# Editing an antibody against a pyridoxamine 5'-phosphate oxidase domain protein

The target is a bacterial pyridoxamine 5'-phosphate oxidase N-terminal domain-containing protein.

Target sequence: MRLKKPLERLFERERVCRVATAGLRGMPHLVPVCQVVAEGKIYFASGNDGRKALNLAANPRIAVTIDLYSDDWTHVKGVMVQGRARLHASGPRFRKIRALLYRKYPQYPREAALDESDSVVVEVTPTRVFTWGLGEPP

Starting antibody Fv, numbered sequentially along each chain: VH: EVQLQQSGAELVKPGASVKISCKASGYTFTKYLMNWVKQSRGKSLEWIGYILPKKGITNYNQRFKGKATLTVDKSSSTAYIQLNSLTSEDSAVYYCARNLELSPSGLDYWGQGTSVTVSS VL: DIVMTQTTSSLSASLGDRVTISCRASQDIFGFLNWYQQKPDGTVKLLLYYASELQSGVPSRFSGSGSGTDYSLTISNLEPEDIATYYCQQSFDITPTFGGGTKLEIK

The predicted pose of the binder on its target:
């Protein structure tokens, strides 16, 4: 499944989303990440020894959310994407997504450079998408 | 060059145990999931489970829980499968195979297979 | 478990032919579909992964397509070394499963 264009724009515009991972029997792990979108899929980087990467190596199920809170609760908005992850340690996909991340976040090459020796690119293929306040994707 | 070298054929009696080795070379053994696959004569391939050598994390096909135990020796880059309480239904060729990616994925390199024959 | 079905268990073709082998999943697997070649001596090789991505060292006459529940492997310009059994496998689920295989024979 690919994200519909309005959701692609939302994930591209927003600076951070939250990702939830878990090992096969472990505690849920939920943290913010810097994301990009390509070809209707969500991507982010992780240290290859980080909890996210370890969880996804054993259990590739992932959930991703963005919320747009409003004190007027008739205007609260958000999306939750359930997906299936792939971990790219090297190669064309790694390099393409690294370039996209560096474009969206110029801080990356200066402060947290992504190298094949210590980083992975996580590719999230959406499998179910839930929205509120945004209208149903067509 | 990635290579997976398995131990030799086993002829064993019902009720016994067997341990098959798979020695890996040509890549960073600890980074990639190692899988085990069973093929009974005239049948398809059946996934048994995998192990992540770095942390010893395992995932088993429910059908093989209690039958198979996956372990590794990181210092020798060797993965093992132990099969317990053998019956004729365990007679098969057993393969080790590596995931292409760091998460569950296609199996890009396979061992040569180890034949296990259970007979009385 | 996700059941993978290869309805054609055996297929006969001539050298140079284009051959298509089908695979169906019991539910959507979102393109997480791999193809393997098993030679008569038992040697197994990955041909394609993620439905259509060609593994390094595999001849370009092998190609894959499909989405959702329906996938196929195409061999163009059949060669003698293509005598093998071909298996599909889903790697989407926590328990990966294989199809029953399609044995390719050359007339």

All structures and binding changes here are computed predictions, not laboratory observations.

## 1. What does light Y49R do?

With the starting design as the template, this edit replaces light Tyr49, a framework residue that just brushes target Arg86. Predicted affinity decreases sharply. The variant cannot be placed reliably on the target, so its contacts are unknown, but one arginine beside another could mean charge repulsion.

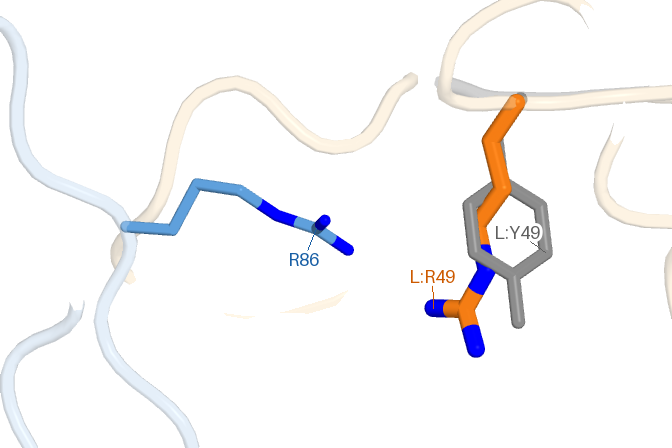
Light Y49R overlaid on the template's pose near target Arg86, with the old side chain gray, the new one orange and target residues blue. Dashes in these pictures mark polar contacts in a single prediction; the text counts only contacts that most of the models share.

## 2. How does heavy I57L/light F30Y fare?

Heavy Ile57 in CDR-H2 grazes target Ala58, while light Phe30 in CDR-L1 rests against target Met1 and Thr127. The variant ranks far worse, and its binding position is uncertain. Both edits are chemically mild, a shifted branch and an added hydroxyl, and the contacts do not explain the drop.

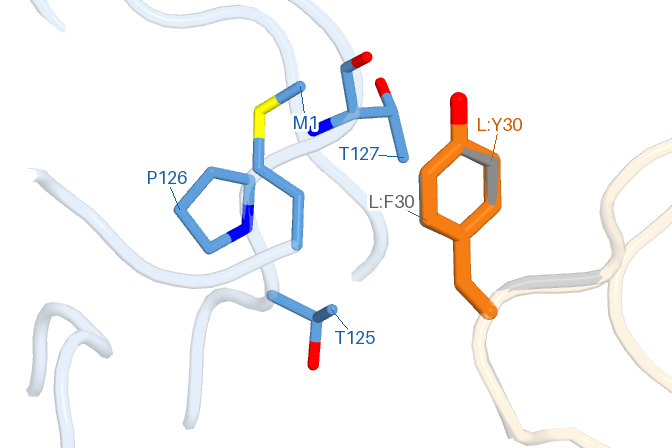
Light F30Y overlaid on the template's pose, with target Met1, Thr125, Pro126 and Thr127.

## 3. What about light F32M/Y49E?

Light Phe32 in CDR-L1 lies against target Arg84, Arg86 and Thr125, and light Tyr49 skims Arg86. This pair comes out far behind in the prediction, with no dependable model of the complex. Glutamate should complement arginine, so charge alone is a poor guide here. Losing either aromatic ring may be the cost.

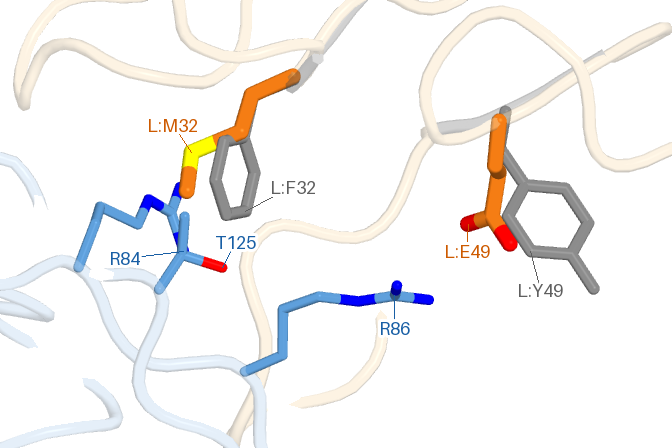
Light F32M/Y49E overlaid on the template's pose, with target Arg84, Arg86 and Thr125.

## 4. Where does heavy I57Y/light Y50R land?

Heavy Ile57 has only its slight contact with target Ala58. Light Tyr50 in CDR-L2 hydrogen-bonds to target Lys41 and leans on Arg86. The combination is predicted to be severely damaging, and it leaves the docking unresolved. An arginine near two positive target residues is a plausible cause, though the bulkier heavy Tyr57 could contribute.

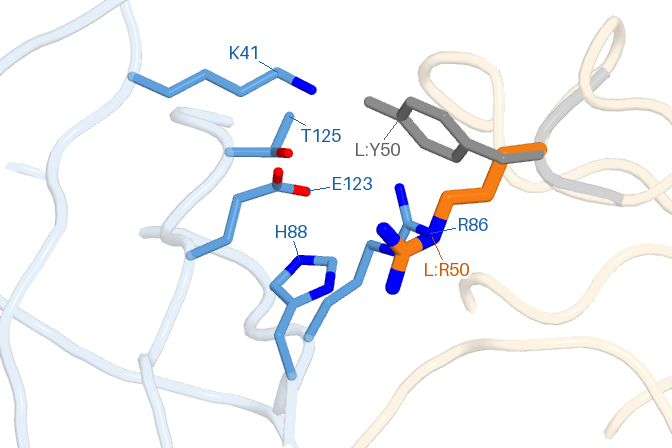
Light Y50R overlaid on the template's pose, with target Lys41, Arg86, His88, Glu123 and Thr125.

## 5. What comes of heavy L52Y/light Y49W?

Both edits enlarge residues on the fringe of the contact: heavy Leu52 in CDR-H2, by target Ala57, and light Tyr49, by target Arg86. The variant ranks much worse and has no trustworthy placement. Crowding is possible at either site, since a faint contact need not mean spare room.

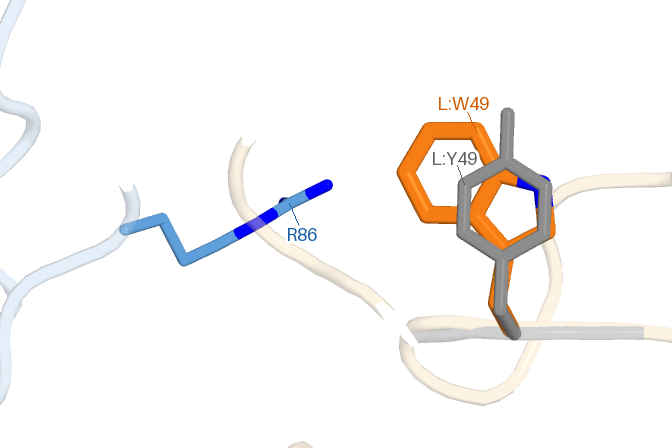
Light Y49W overlaid on the template's pose, next to target Arg86.

## 6. How does heavy L102E/S103N compare?

In CDR-H3, heavy Leu102 sits against target Leu87 and Ala89. Heavy Ser103 also touches Leu87 and hydrogen-bonds to its backbone. Predicted affinity decreases steeply, and the binding geometry becomes unclear. A charge and an amide probably suit this nonpolar patch poorly, although their effects cannot be separated.

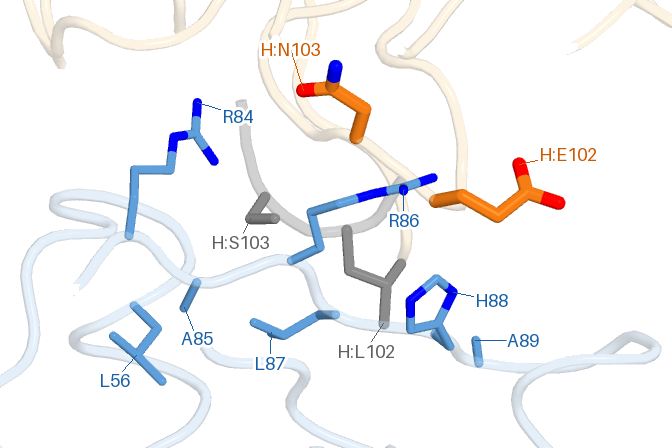
Heavy L102E/S103N overlaid on the template's pose, with target Leu56 and Arg84 through Ala89.

## 7. What happens with light E53Q?

Light Glu53 in CDR-L2 forms a salt bridge with target Arg86. The edit is predicted to be very damaging, with no convincing bound arrangement. Glutamine keeps roughly the same shape without the charge, which suggests that this template relies on negative charge near Arg86.

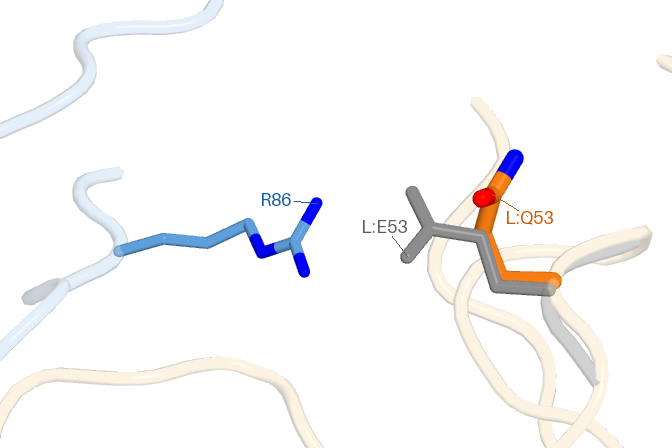
Light E53Q overlaid on the template's pose, beside target Arg86.

## 8. What does heavy L102Y/S103F bring?

Aromatic rings now replace heavy Leu102, which meets target Leu87 and Ala89, and heavy Ser103, which bonds to the Leu87 backbone. The variant comes out far behind in the prediction and cannot be docked with confidence. The rings may be too large, and phenylalanine lacks serine's hydroxyl. Taken with variant 6, this hints that the loop needs a close fit.

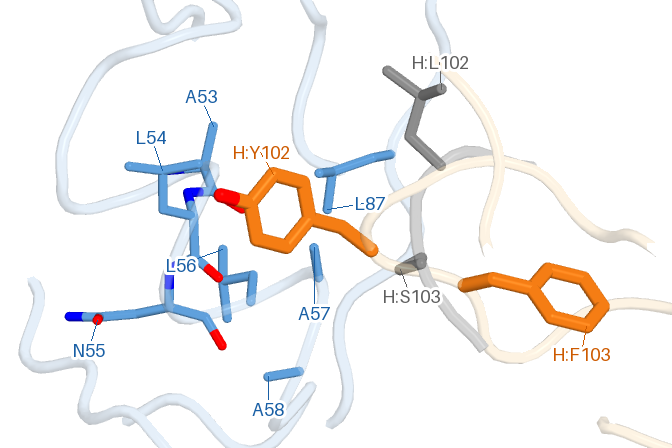
Heavy L102Y/S103F overlaid on the template's pose, with target Ala53 through Ala58 and Leu87.

## 9. What is the effect of heavy P104Q?

Heavy Pro104 in CDR-H3 nestles against target Pro60, and its backbone hydrogen-bonds to target Arg84. Predicted affinity decreases greatly, and the variant's position is in doubt. Proline restricts the backbone, so glutamine may loosen the loop shape that supports both contacts.

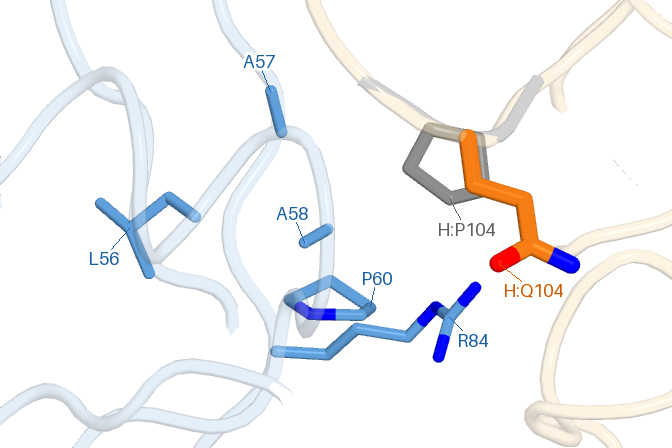
Heavy P104Q, with target Leu56, Ala57, Ala58, Pro60 and Arg84.

## 10. How does heavy T58L/light Y50D turn out?

Heavy Thr58 in CDR-H2 lightly touches target Leu24, and light Tyr50 engages target Lys41 and Arg86. The variant ranks far worse, so the starting design is still the template.

Heavy Leu58 remains marginal. Light Asp50 makes a salt bridge with Arg86 but loses the Lys41 bond, and light Phe30 leaves target Met1. New CDR-H2 contacts with target Asn48, Asp49 and Leu54 apparently do not compensate. With variant 4, this suggests that tyrosine's ring and reach serve better than either charge, though neither edit is tested alone.

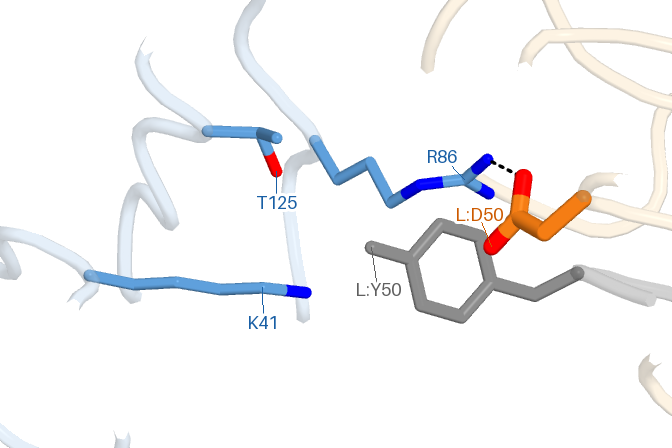
Light Y50D, with target Lys41, Arg86 and Thr125.

## 11. What does heavy L33N change?

Heavy Leu33 in CDR-H1 only just reaches Ala57, in a target helix. The variant comes out ahead in the prediction and becomes the template.

Heavy Asn33 hydrogen-bonds to the Ala57 backbone, and heavy Leu52 settles against target Ala57 and Ala58. The amide likely helps by pairing with a backbone group that leucine cannot satisfy.

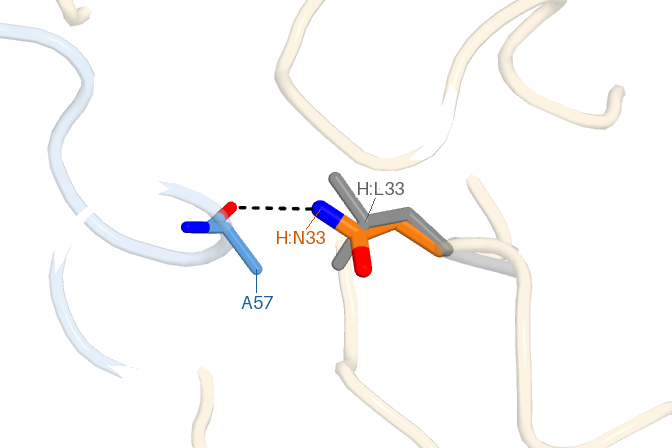
Heavy L33N beside target Ala57.

## 12. Where does heavy K55E/S103T leave things?

In this template, heavy Lys55 in CDR-H2 grazes target Leu54, and heavy Ser103 touches target Leu87 and bonds to its backbone. Predicted affinity increases, and both edits are carried forward.

Heavy Glu55 forms a salt bridge with target Arg51. Heavy Thr103 gives up the hydrogen bond but, with its extra methyl, fits against target Leu56, Pro60 and Leu87. Either charge pairing or fuller packing could explain the gain. Meanwhile heavy Leu102 loses target Ala89, and light Glu53 loses its bridge to Arg86, so that bridge is not essential in every design.

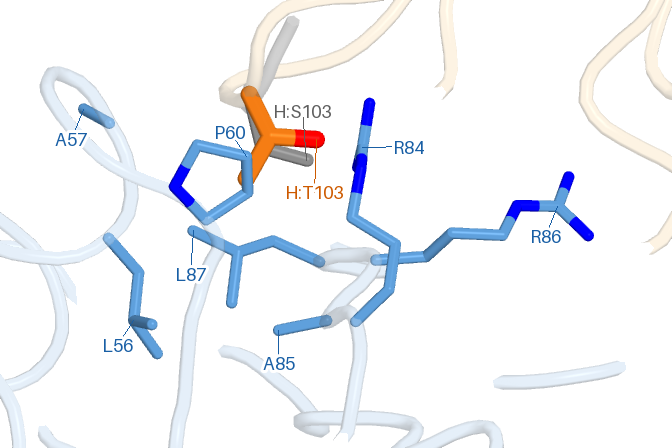
Heavy S103T, with target Leu56, Ala57, Pro60 and Arg84 through Leu87.

## 13. What follows from heavy N33L/E101D?

Heavy Asn33, bonded to the target's Ala57 backbone, reverts to leucine. Heavy Glu101 in CDR-H3, salt-bridged to target Arg86, is shortened. The pair is predicted to be highly damaging, and the template stays.

Heavy Asp101 keeps the salt bridge, but the Ala57 bond disappears, as do heavy Leu52's contacts with Ala57 and Ala58. This mirrors variant 11 and points to the loss of asparagine, though the shorter acid may add to the cost.

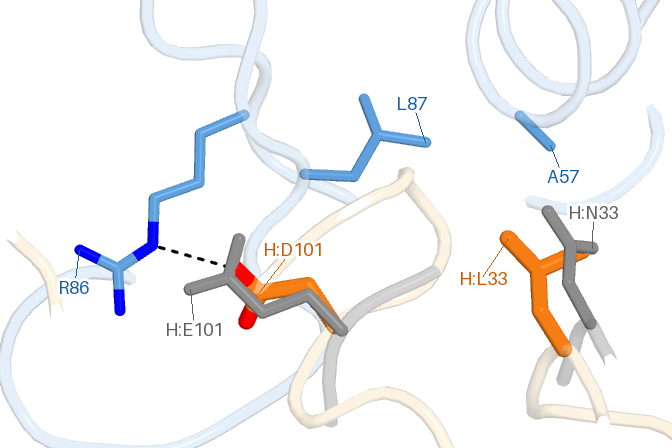
Heavy N33L/E101D, with target Ala57, Arg86 and Leu87.

## 14. How does heavy I57V/light I94L do?

Heavy Ile57 now brushes target Leu24, while light Ile94 in CDR-L3 rests against that same loop residue. The variant ranks better and takes over as the template.

Heavy Val57 sits against Leu24, and light Leu94 turns to target Asn59 and Arg61. Heavy Lys54 gains contact with target Leu54, while heavy Leu52 loses Ala58. The reshaped side chains may share this surface more comfortably, but neither can take sole credit.

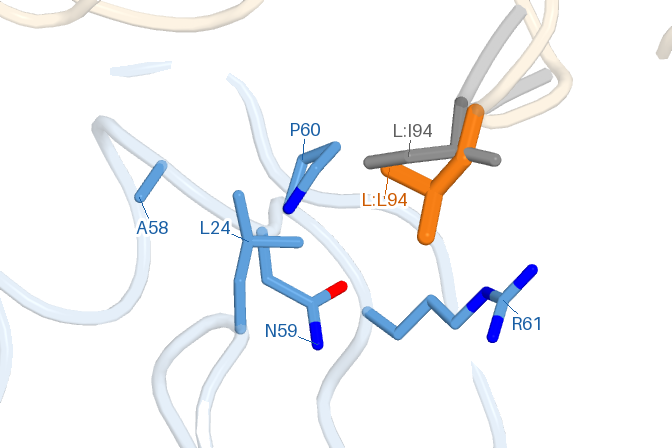
Light I94L, with target Leu24 and Ala58 through Arg61.

## 15. What about heavy V57A?

This edit trims heavy Val57, which lies against target Leu24. It is predicted to be tolerated, with little change either way, and the template keeps valine.

Heavy Ala57 hardly reaches Leu24, while heavy Leu52 regains target Ala58. Either the valine contact is worth little or the recovered one offsets it.

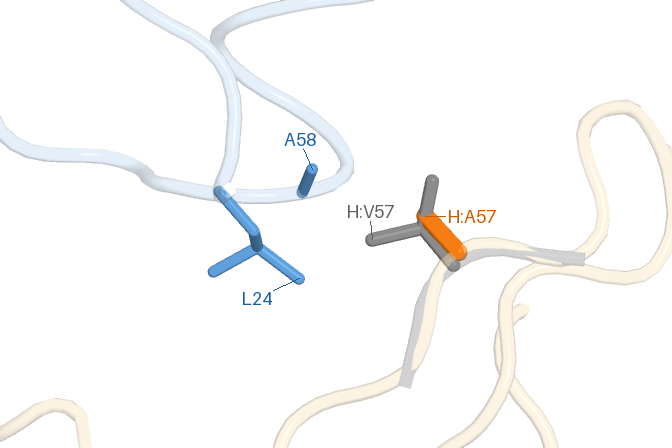
Heavy V57A, with target Leu24 and Ala58.

## 16. What does heavy T103S/light S91T do?

Heavy Thr103 contacts target Leu56, Pro60 and Leu87, and light Ser91 in CDR-L3 hydrogen-bonds through its backbone to target Arg84. Predicted affinity is about level, so the template is unchanged.

Heavy Ser103 recovers the Leu87 backbone bond but loses Leu56 and Pro60. Light Thr91 keeps the Arg84 bond, which needs no particular side chain. Light Glu53's salt bridge and heavy Leu52's Ala58 contact return, while heavy Lys54 leaves target Leu54. These exchanges seem to balance.

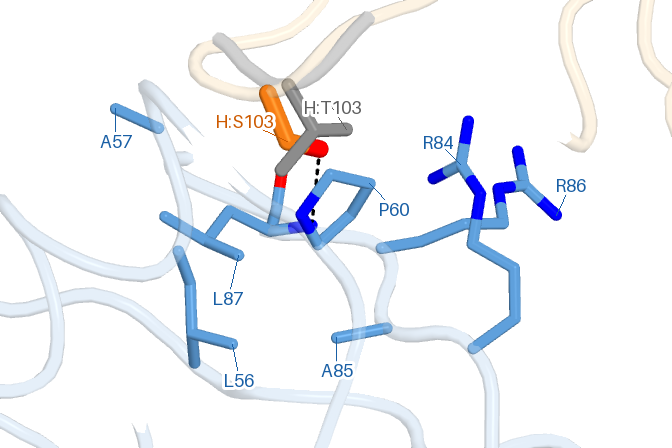
Heavy T103S, with target Leu56, Ala57, Pro60 and Arg84 through Leu87.

## What does this target want?

The best design is variant 14, which carries heavy L33N/K55E/I57V/S103T and light I94L. It ranks far better than the start, with a confidently predicted interface.

Final sequence: VH: EVQLQQSGAELVKPGASVKISCKASGYTFTKYNMNWVKQSRGKSLEWIGYILPKEGVTNYNQRFKGKATLTVDKSSSTAYIQLNSLTSEDSAVYYCARNLELTPSGLDYWGQGTSVTVSS VL: DIVMTQTTSSLSASLGDRVTISCRASQDIFGFLNWYQQKPDGTVKLLLYYASELQSGVPSRFSGSGSGTDYSLTISNLEPEDIATYYCQQSFDLTPTFGGGTKLEIK

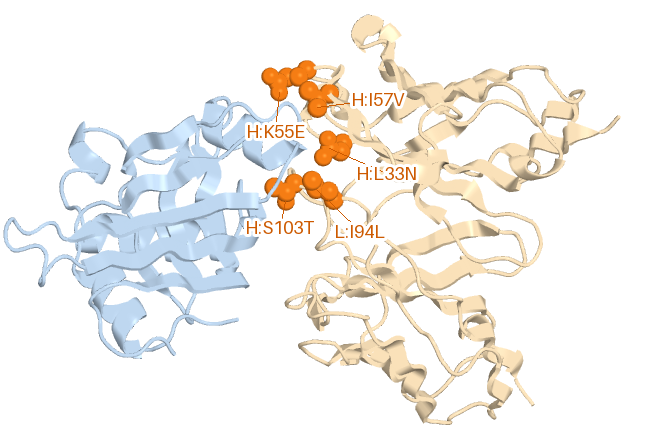
The final complex, with the target pale blue, the binder pale orange and side chains that differ from the start as orange spheres.

Along the target strand bearing Arg84 and Arg86, the predictions favor keeping aromatics at light 32, 50 and 92, an acid at heavy 101, and the backbone bonds from light 91, light 92 and heavy Pro104. Light Phe30 covers target Met1 and Thr127. Light Tyr49 and Glu53 also look worth retaining, despite their weak or intermittent contacts.

At the target's helical patch, the clearest predicted gain comes from heavy Asn33 bonding to the Ala57 backbone, alongside heavy Tyr50's bond to Ala58. Heavy Glu55 facing Arg51 belongs to a favored pair of edits, as does light Leu94 by Asn59 and Arg61. Compact side chains suit the nonpolar spots: leucine at heavy 102 and serine or threonine at heavy 103 near target Leu87, and valine or alanine at heavy 57 near target Leu24.

The predictions argue against positive charge near Arg86, replacing heavy Pro104, and bulky or charged residues at heavy 102 and 103. They also discourage trading an aromatic contact for a salt bridge, though that lesson, like several others here, rests on paired edits.